Editing a nanobody against a Bradyrhizobium protein

The target is a regulator of ribonuclease activity B domain-containing protein from Bradyrhizobium.

Target sequence: MCEKRHRSPSSDWPRNSDGDVLRSMAKRGFDFSLPHEIDFNIDFQAWPPPAEAIQLLRSKCQDVKIYDEGQYVQLRINAHVTYEFVIRTQADFSEQMKAFGGVCESWGVFYMPFKPEA

Starting nanobody, numbered sequentially rather than by an antibody scheme: DVQLQESGGGLVQAGGSLRLSCAASGSVSGFGHMGWWRQAPGKEREFVARIANHNATRLADSVKGRFTISIDSAENTLALQMNRLKPEDTAVYYCFATDIDTYWGQGTQVTVSS

In silico complex, binder last:
Amino acid sequence: MCEKRHRSPSSDWPRNSDGDVLRSMAKRGFDFSLPHEIDFNIDFQAWPPPAEAIQLLRSKCQDVKIYDEGQYVQLRINAHVTYEFVIRTQADFSEQMKAFGGVCESWGVFYMPFKPEA
Amino acid sequence: DVQLQESGGGLVQAGGSLRLSCAASGSVSGFGHMGWWRQAPGKEREFVARIANHNATRLADSVKGRFTISIDSAENTLALQMNRLKPEDTAVYYCFATDIDTYWGQGTQVTVSS
Repeated sequence: MCEKRHRSPSSDWPRNSDGDVLRSMAKRGFDFSLPHEIDFNIDFQAWPPPAEAIQLLRSKCQDVKIYDEGQYVQLRINAHVTYEFVIRTQADFSEQMKAFGGVCESWGVFYMPFKPEA
Repeated sequence: DVQLQESGGGLVQAGGSLRLSCAASGSVSGFGHMGWWRQAPGKEREFVARIANHNATRLADSVKGRFTISIDSAENTLALQMNRLKPEDTAVYYCFATDIDTYWGQGTQVTVSS
């Protein structure tokens, strides 16, 4: 379905953690009209995750990274950043990983610094 | 070159609290994630906590409810607040940070006496 050619205004996003991230991105001049590499983080109750979980993720996503030092798995997906997409994607991967003790509860765009705007 | 420096370790009685800090210096625009591992004498290293973008945190089960990980973005430092400390929390605590590579601090000793 057609996403409007116009960028979503920050006032349309819900007042929650995902909406707050999107507003912060808009304030920094993020270009929502272009696709970006979006990282989705999956935490597991036990580390390492079962091999079957990784196999399933790799069947759904070409870019799957396993970070032992941070004890999480990261999926990188090229898409337009919208509220609906990030909520749906987190929910979908959480459902798929539930049987393996996994949950997807966070996301970000690569190069978000821990230090506020340099 | 990136350098990580831990501080805040020391000796504390069981039930007490400590706050560890990790400062980053060097030519880096930011990290994708940061965290803490620890190693007790004669034991393998163990994961303690990690924080990623948008304050996405993960703590080891053994420290959940007692430890809190956070970023002070104004000072560009990582913190680990450790409450209700137990003798089994005694270890050298190492901070790490990851951009493309993973960087490690030299460690700070935490000793919890009964």

All structures and effects on binding here are computed, not measured, and reflect how a structure prediction model judges the interface.

What does R50S do to the starting nanobody, our first parent? In the binder's CDR2 loop, R50 forms a salt bridge with target D43, hydrogen-bonds to the backbone of target G70, and rests against target G70 and Y72.

Prediction: A large loss, with no reliable placement of the binder. Serine is probably too short to reach these partners, and it has no charge to pair with the aspartate.

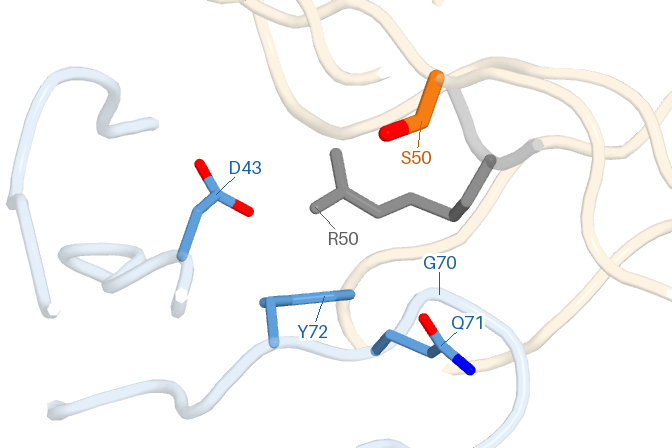
R50S beside target D43, G70, Q71 and Y72, with the old side chain gray, the new one orange and target residues blue. Dashes in these pictures mark polar contacts in a single prediction; the text goes by what most predictions agree on, which may be fewer bonds.

How does the neighboring edit I51F fare? I51 has no consistent contact with the target.

Prediction: The variant badly underperforms in silico and finds no dependable pose. Contacts don't explain this, though the bulky ring may disturb the nanobody's own packing.

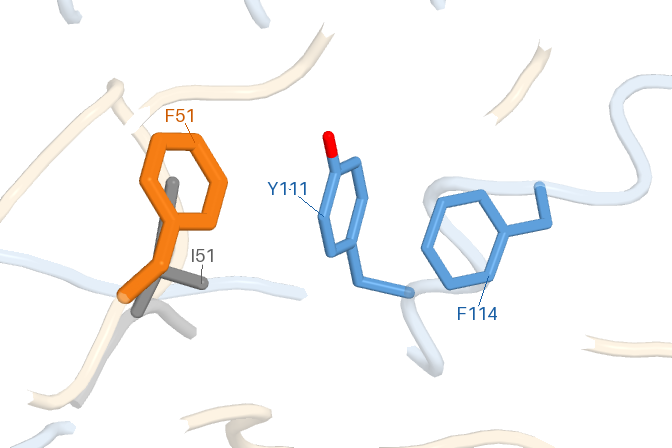
I51F, shown with target Y111 and F114.

What happens with G32E in CDR1? The glycine makes no lasting target contact.

Prediction: The modelled interface improves, and this variant becomes the parent. E32 forms a salt bridge with target R76, hydrogen-bonds to target Q74 and lies against target F110. These additions appear to outweigh the nearby negative charge of target D39 and the loss of contacts from binder H33 to target E69 and binder I71 to target F114.

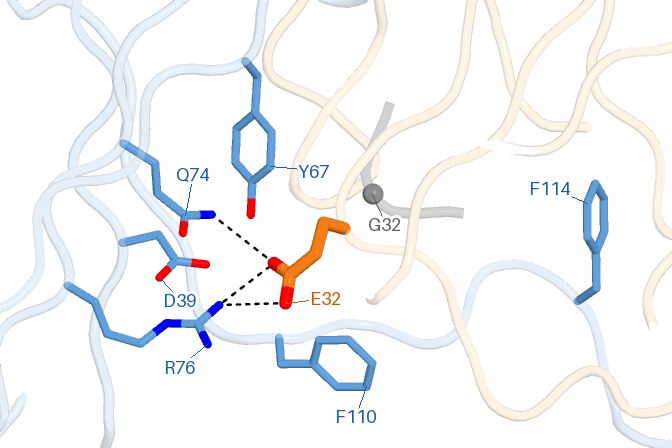
G32E among target D39, Y67, Q74, R76, F110 and F114.

What about G30I, E32T, N55L and R58E together? G30 grazes target F110 and M112, E32 holds the contacts just described, and N55 skims target V21 and W107. R58, in CDR2, pairs with target D43 and hydrogen-bonds to the target's F44 backbone.

Prediction: Very harmful, leaving the binder's position uncertain. The edits remove the partners of target R76 and D43 and may bring a repelling charge near the latter, but no single edit can be blamed.

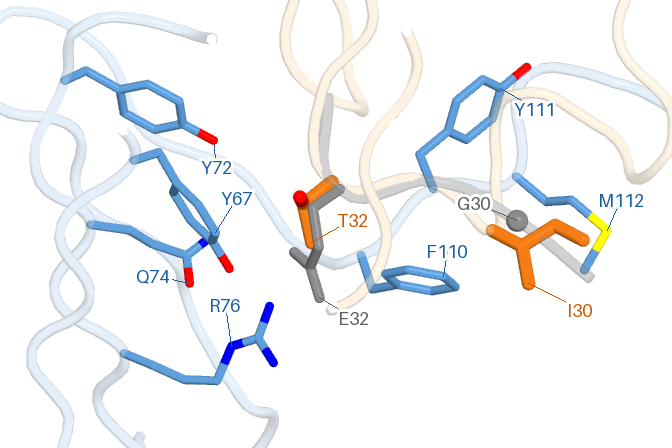
E32T and G30I laid onto the parent's pose, with target Y67, Y72, Q74, R76, F110, Y111 and M112.

Does R58K change anything? It swaps one positive residue for another where the binder meets target D43 and F44.

Prediction: Harmless, with no clear gain, so the parent stays. K58 keeps the packing on target D43 and the backbone bond to target F44 without the salt bridge, suggesting that this bridge is dispensable.

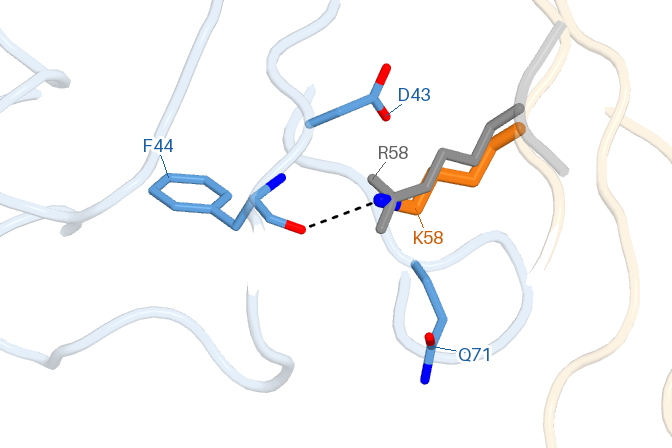
R58K beside target D43, F44 and Q71.

How about F96N in CDR3? The phenylalanine ring lies against target E69 and G70.

Prediction: Essentially no change, and the edit is not kept. N96 only brushes target E69. Binder E32 gains contact with target Y67, while binder H33 loses its hydrogen bond to target Y72 and binder F47 leaves target G70. The ring seems unnecessary here.

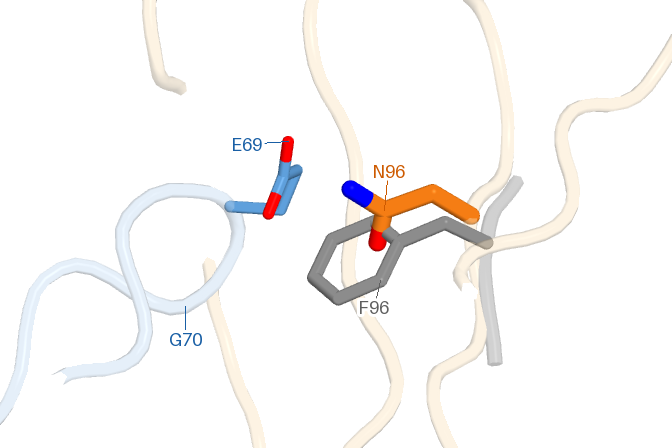
F96N beside target E69 and G70.

What does R58V do? A short, nonpolar branch replaces the arginine that reaches target D43 and F44.

Prediction: The variant underperforms in silico. V58 hardly reaches target D43 and loses the backbone bond that lysine preserves. That probably costs more than is recovered by binder H33 bonding to target E69 and binder H54 meeting target V21 and G108.

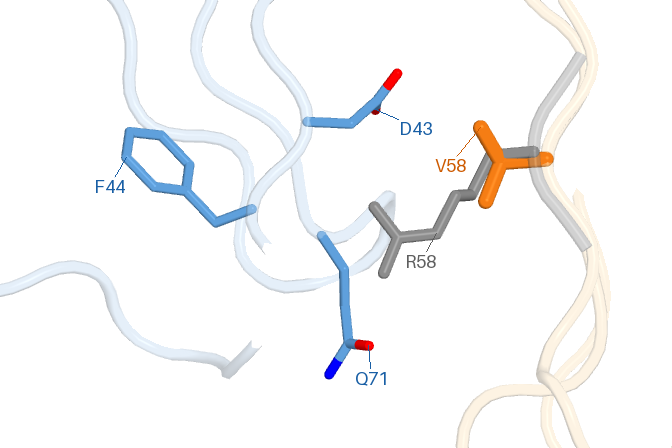
R58V beside target D43, F44 and Q71.

How do G30D, A52V, A56E and T98V fare as a set? G30 lightly touches target F110 and M112. In CDR2, A52 skims target N41 and Y72, and A56 skims target N41 and S106. T98, in CDR3, rests on target Y67.

Prediction: The modelled interface deteriorates sharply. D30, V52 and E56 meet target P113, Y72 and S106 respectively, but V98 nearly loses target Y67. The binder shifts, and its N53 lets go of target N41 and G108. The new contacts may come at the expense of overall fit, though the edits' shares cannot be separated.

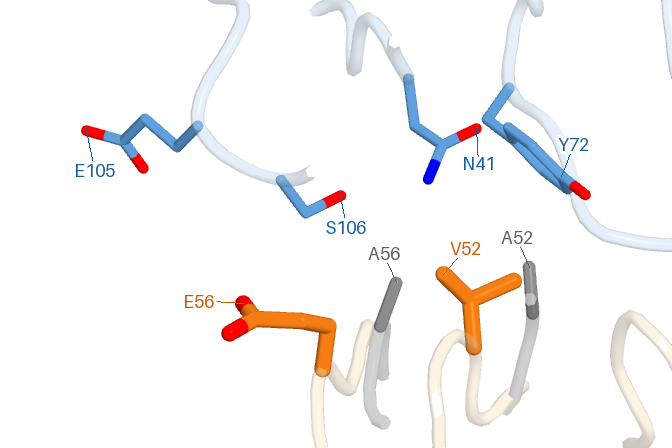
A52V and A56E with target N41, Y72, E105 and S106.

And if G30D and T98V come with H54N and R58K instead? H54, in CDR2, has no steady partner in this parent. G30 borders target F110 and M112, R58 engages target D43 and F44, and T98 meets target Y67.

Prediction: A large loss. N54 bonds to the backbone of target W107 and K58 to that of target F44, yet the binder again moves and its N53 loses target N41 and G108. The shared edits, G30D and T98V, are plausible suspects.

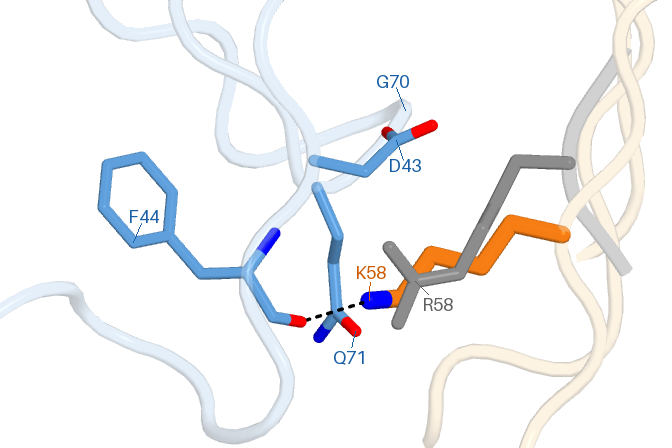
R58K with target D43, F44, G70 and Q71.

What does N53R do alone? N53 hydrogen-bonds to target D39 and N41 and sits against target G108.

Prediction: The edit is harmful in silico. R53 merely grazes target F110, which binder E32 stops touching, although binder H54 picks up target G108. In this setting, arginine seems too long to reproduce asparagine's close hydrogen bonds.

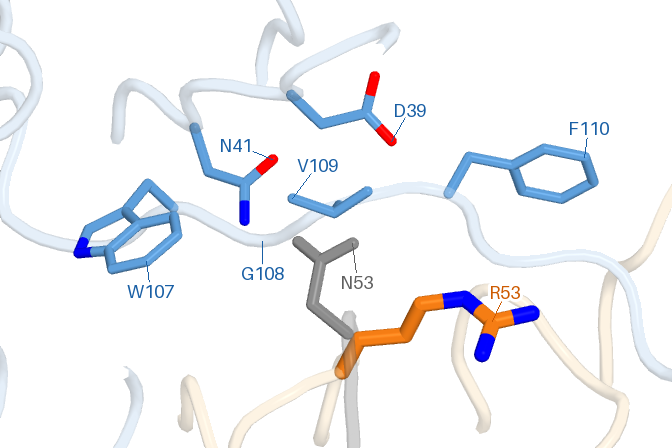
N53R among target D39, N41, W107, G108, V109 and F110.

What comes of A56Q? The small alanine only just reaches target N41 and S106.

Prediction: The variant underperforms by a wide margin. Q56 hydrogen-bonds to target N41, S106 and the W107 backbone, while binder N53 loses target G108. The contacts don't explain so large a drop, and they show that extra hydrogen bonds need not make a better design.

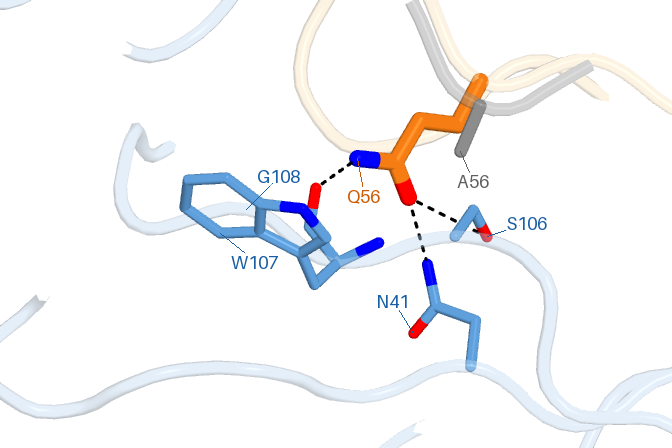
A56Q beside target N41, S106, W107 and G108.

Where do E32D, A56S, F96Y and T102N lead? E32 engages target Q74, R76 and F110, and A56 borders target N41 and S106. In CDR3, F96 covers target E69 and G70, and T102 also touches target E69.

Prediction: A steep loss, with no trustworthy pose. The shorter aspartate might fall short of target R76, but any of these chemically modest edits could contribute.

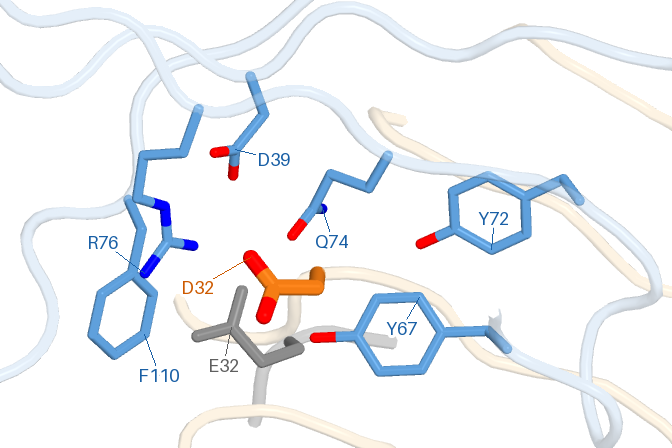
E32D with target D39, Y67, Y72, Q74, R76 and F110.

Does the hydroxyl added by F31Y matter? F31, in CDR1, packs against target F114.

Prediction: The modelled interface deteriorates greatly. The binder repositions, leaving Y31 with only a glancing contact to target F110. The hydroxyl may be poorly accommodated in the ring's nonpolar surroundings.

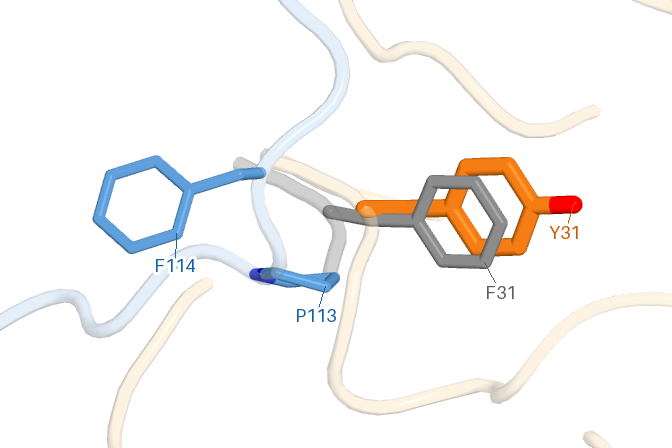
F31Y beside target P113 and F114.

What about G30D by itself? This CDR1 glycine makes faint contact with target F110 and M112.

Prediction: A loss, though smaller than in either combination containing it, so other edits probably contributed there. D30 still brushes target F110. Contacts explain little, but the loop may need glycine's flexibility, or a charge may be unwelcome by this nonpolar patch.

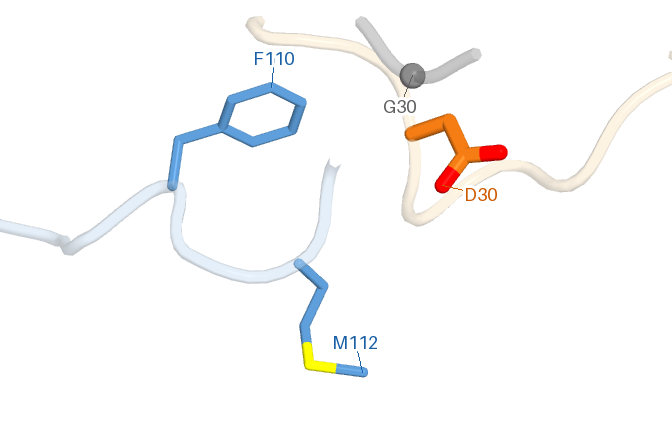
G30D beside target F110 and M112.

How does H33V fare? H33, also in CDR1, lies against target Y67 and Y72 and hydrogen-bonds to the latter.

Prediction: The variant outperforms the parent in silico and replaces it. V33 touches both tyrosines without the hydrogen bond, and binder E32 now rests on target Y67. A compact nonpolar side chain probably suits these rings while leaving its neighbor room.

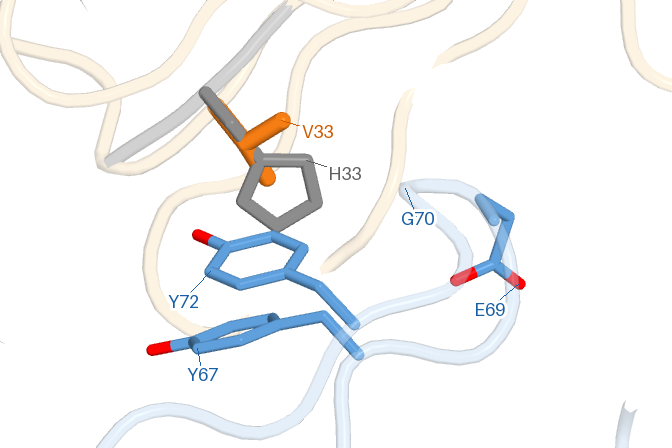
H33V with target Y67, E69, G70 and Y72.

What does R58L do in this new parent? Here R58 packs against target D43 and forms a salt bridge with it.

Prediction: Harmful. L58 keeps the packing but loses the bridge, and binder F47 comes off target G70. Taken with valine and lysine, this suggests the position needs a long side chain with a positive, hydrogen-bonding tip.

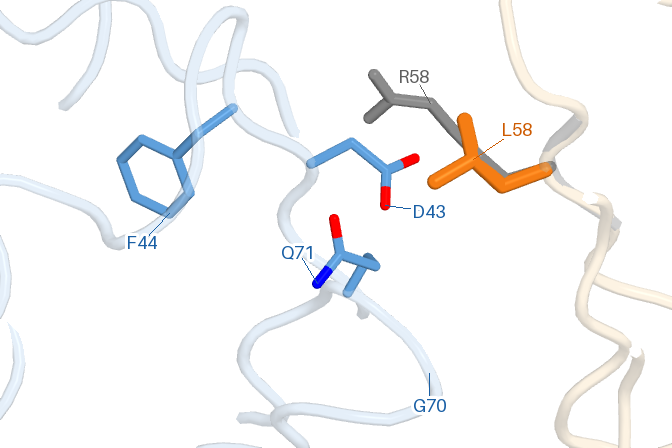
R58L with target D43, F44, G70 and Q71.

What if CDR2 takes A52I, N53R, H54N and R58K at once? In this parent, A52 rests on target Y72, N53 engages target D39, N41 and G108, H54 touches target Y111 and P113, and R58 pairs with target D43.

Prediction: A gain, and the whole set is carried forward. In a shifted pose, I52 packs against target N41 and Y72, and R53 lies on target F110 despite the nearby positive charge of target R76. N54 hydrogen-bonds to target S106 and the W107 backbone and nestles against target W107 and F110. K58 bonds to the backbones of target F44 and Q71. Binder A24 and F31 release target F114, and binder V33 leaves target Y67. Since N53R underperforms alone in an earlier parent, its effect probably depends on its neighbors, and no individual edit can take the credit.

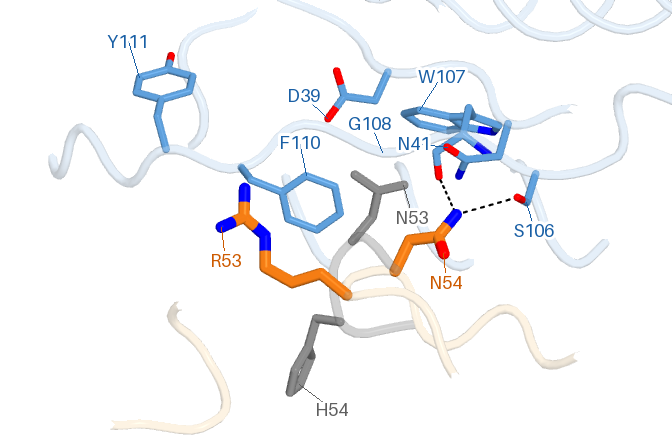
N53R and H54N among target D39, N41, S106, W107, G108, F110 and Y111.

What follows from I52K? The isoleucine sits against target N41 and Y72.

Prediction: A severe loss, with no convincing placement of the binder, so the parent stays. Lysine would probably bury an unpaired charge where a nonpolar side chain fits.

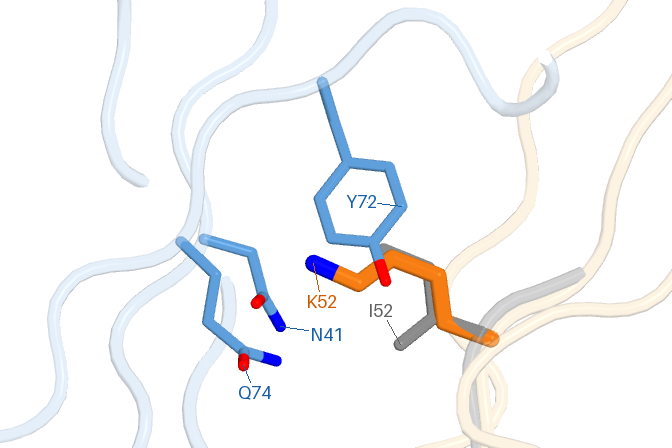
I52K laid onto the parent's pose, with target N41, Y72 and Q74.

The best design overall carries G32E, H33V, A52I, N53R, H54N and R58K. It far outperforms the starting nanobody in silico, and its interface is predicted with confidence.

Final sequence: DVQLQESGGGLVQAGGSLRLSCAASGSVSGFEVMGWWRQAPGKEREFVARIIRNNATKLADSVKGRFTISIDSAENTLALQMNRLKPEDTAVYYCFATDIDTYWGQGTQVTVSS

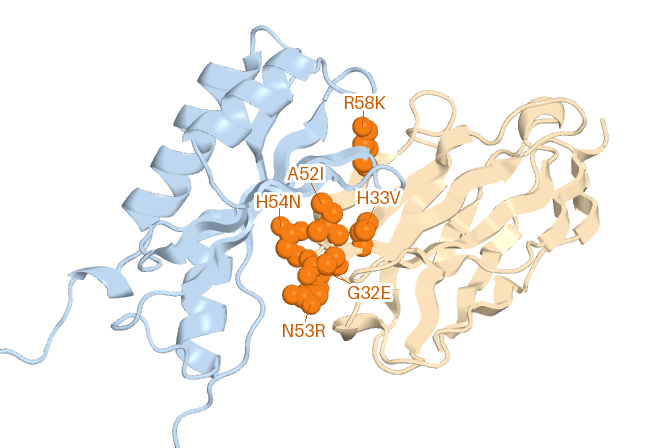
The whole final complex, with the target pale blue, the binder pale orange and side chains that differ from the start as orange spheres.

So what does this target want from a binder? The predictions favor charge pairing around a nonpolar contact: binder R50 opposite target D43, binder E32 opposite target R76, and binder V33 and I52 against target Y72. At binder position 58 they favor arginine or lysine, which can reach the target's backbone. Binder R53 and N54 cover target S106, W107 and F110, but are supported only as a package with I52 and K58.

Binder W37, F96, T102 and W104 surround target E69, while binder F47 meets target Q71 and binder T98 meets target Y67. Of these, only F96 is edited alone, and it tolerates asparagine, so the needs of the others are less certain.

On the binder, the predictions argue against serine at 50, lysine at 52, valine or leucine at 58, aspartate at 30, and the added bulk of F31Y, I51F or A56Q. They favor side chains that suit both the target surface and the neighboring loop residues, as added contacts alone do not ensure a predicted gain.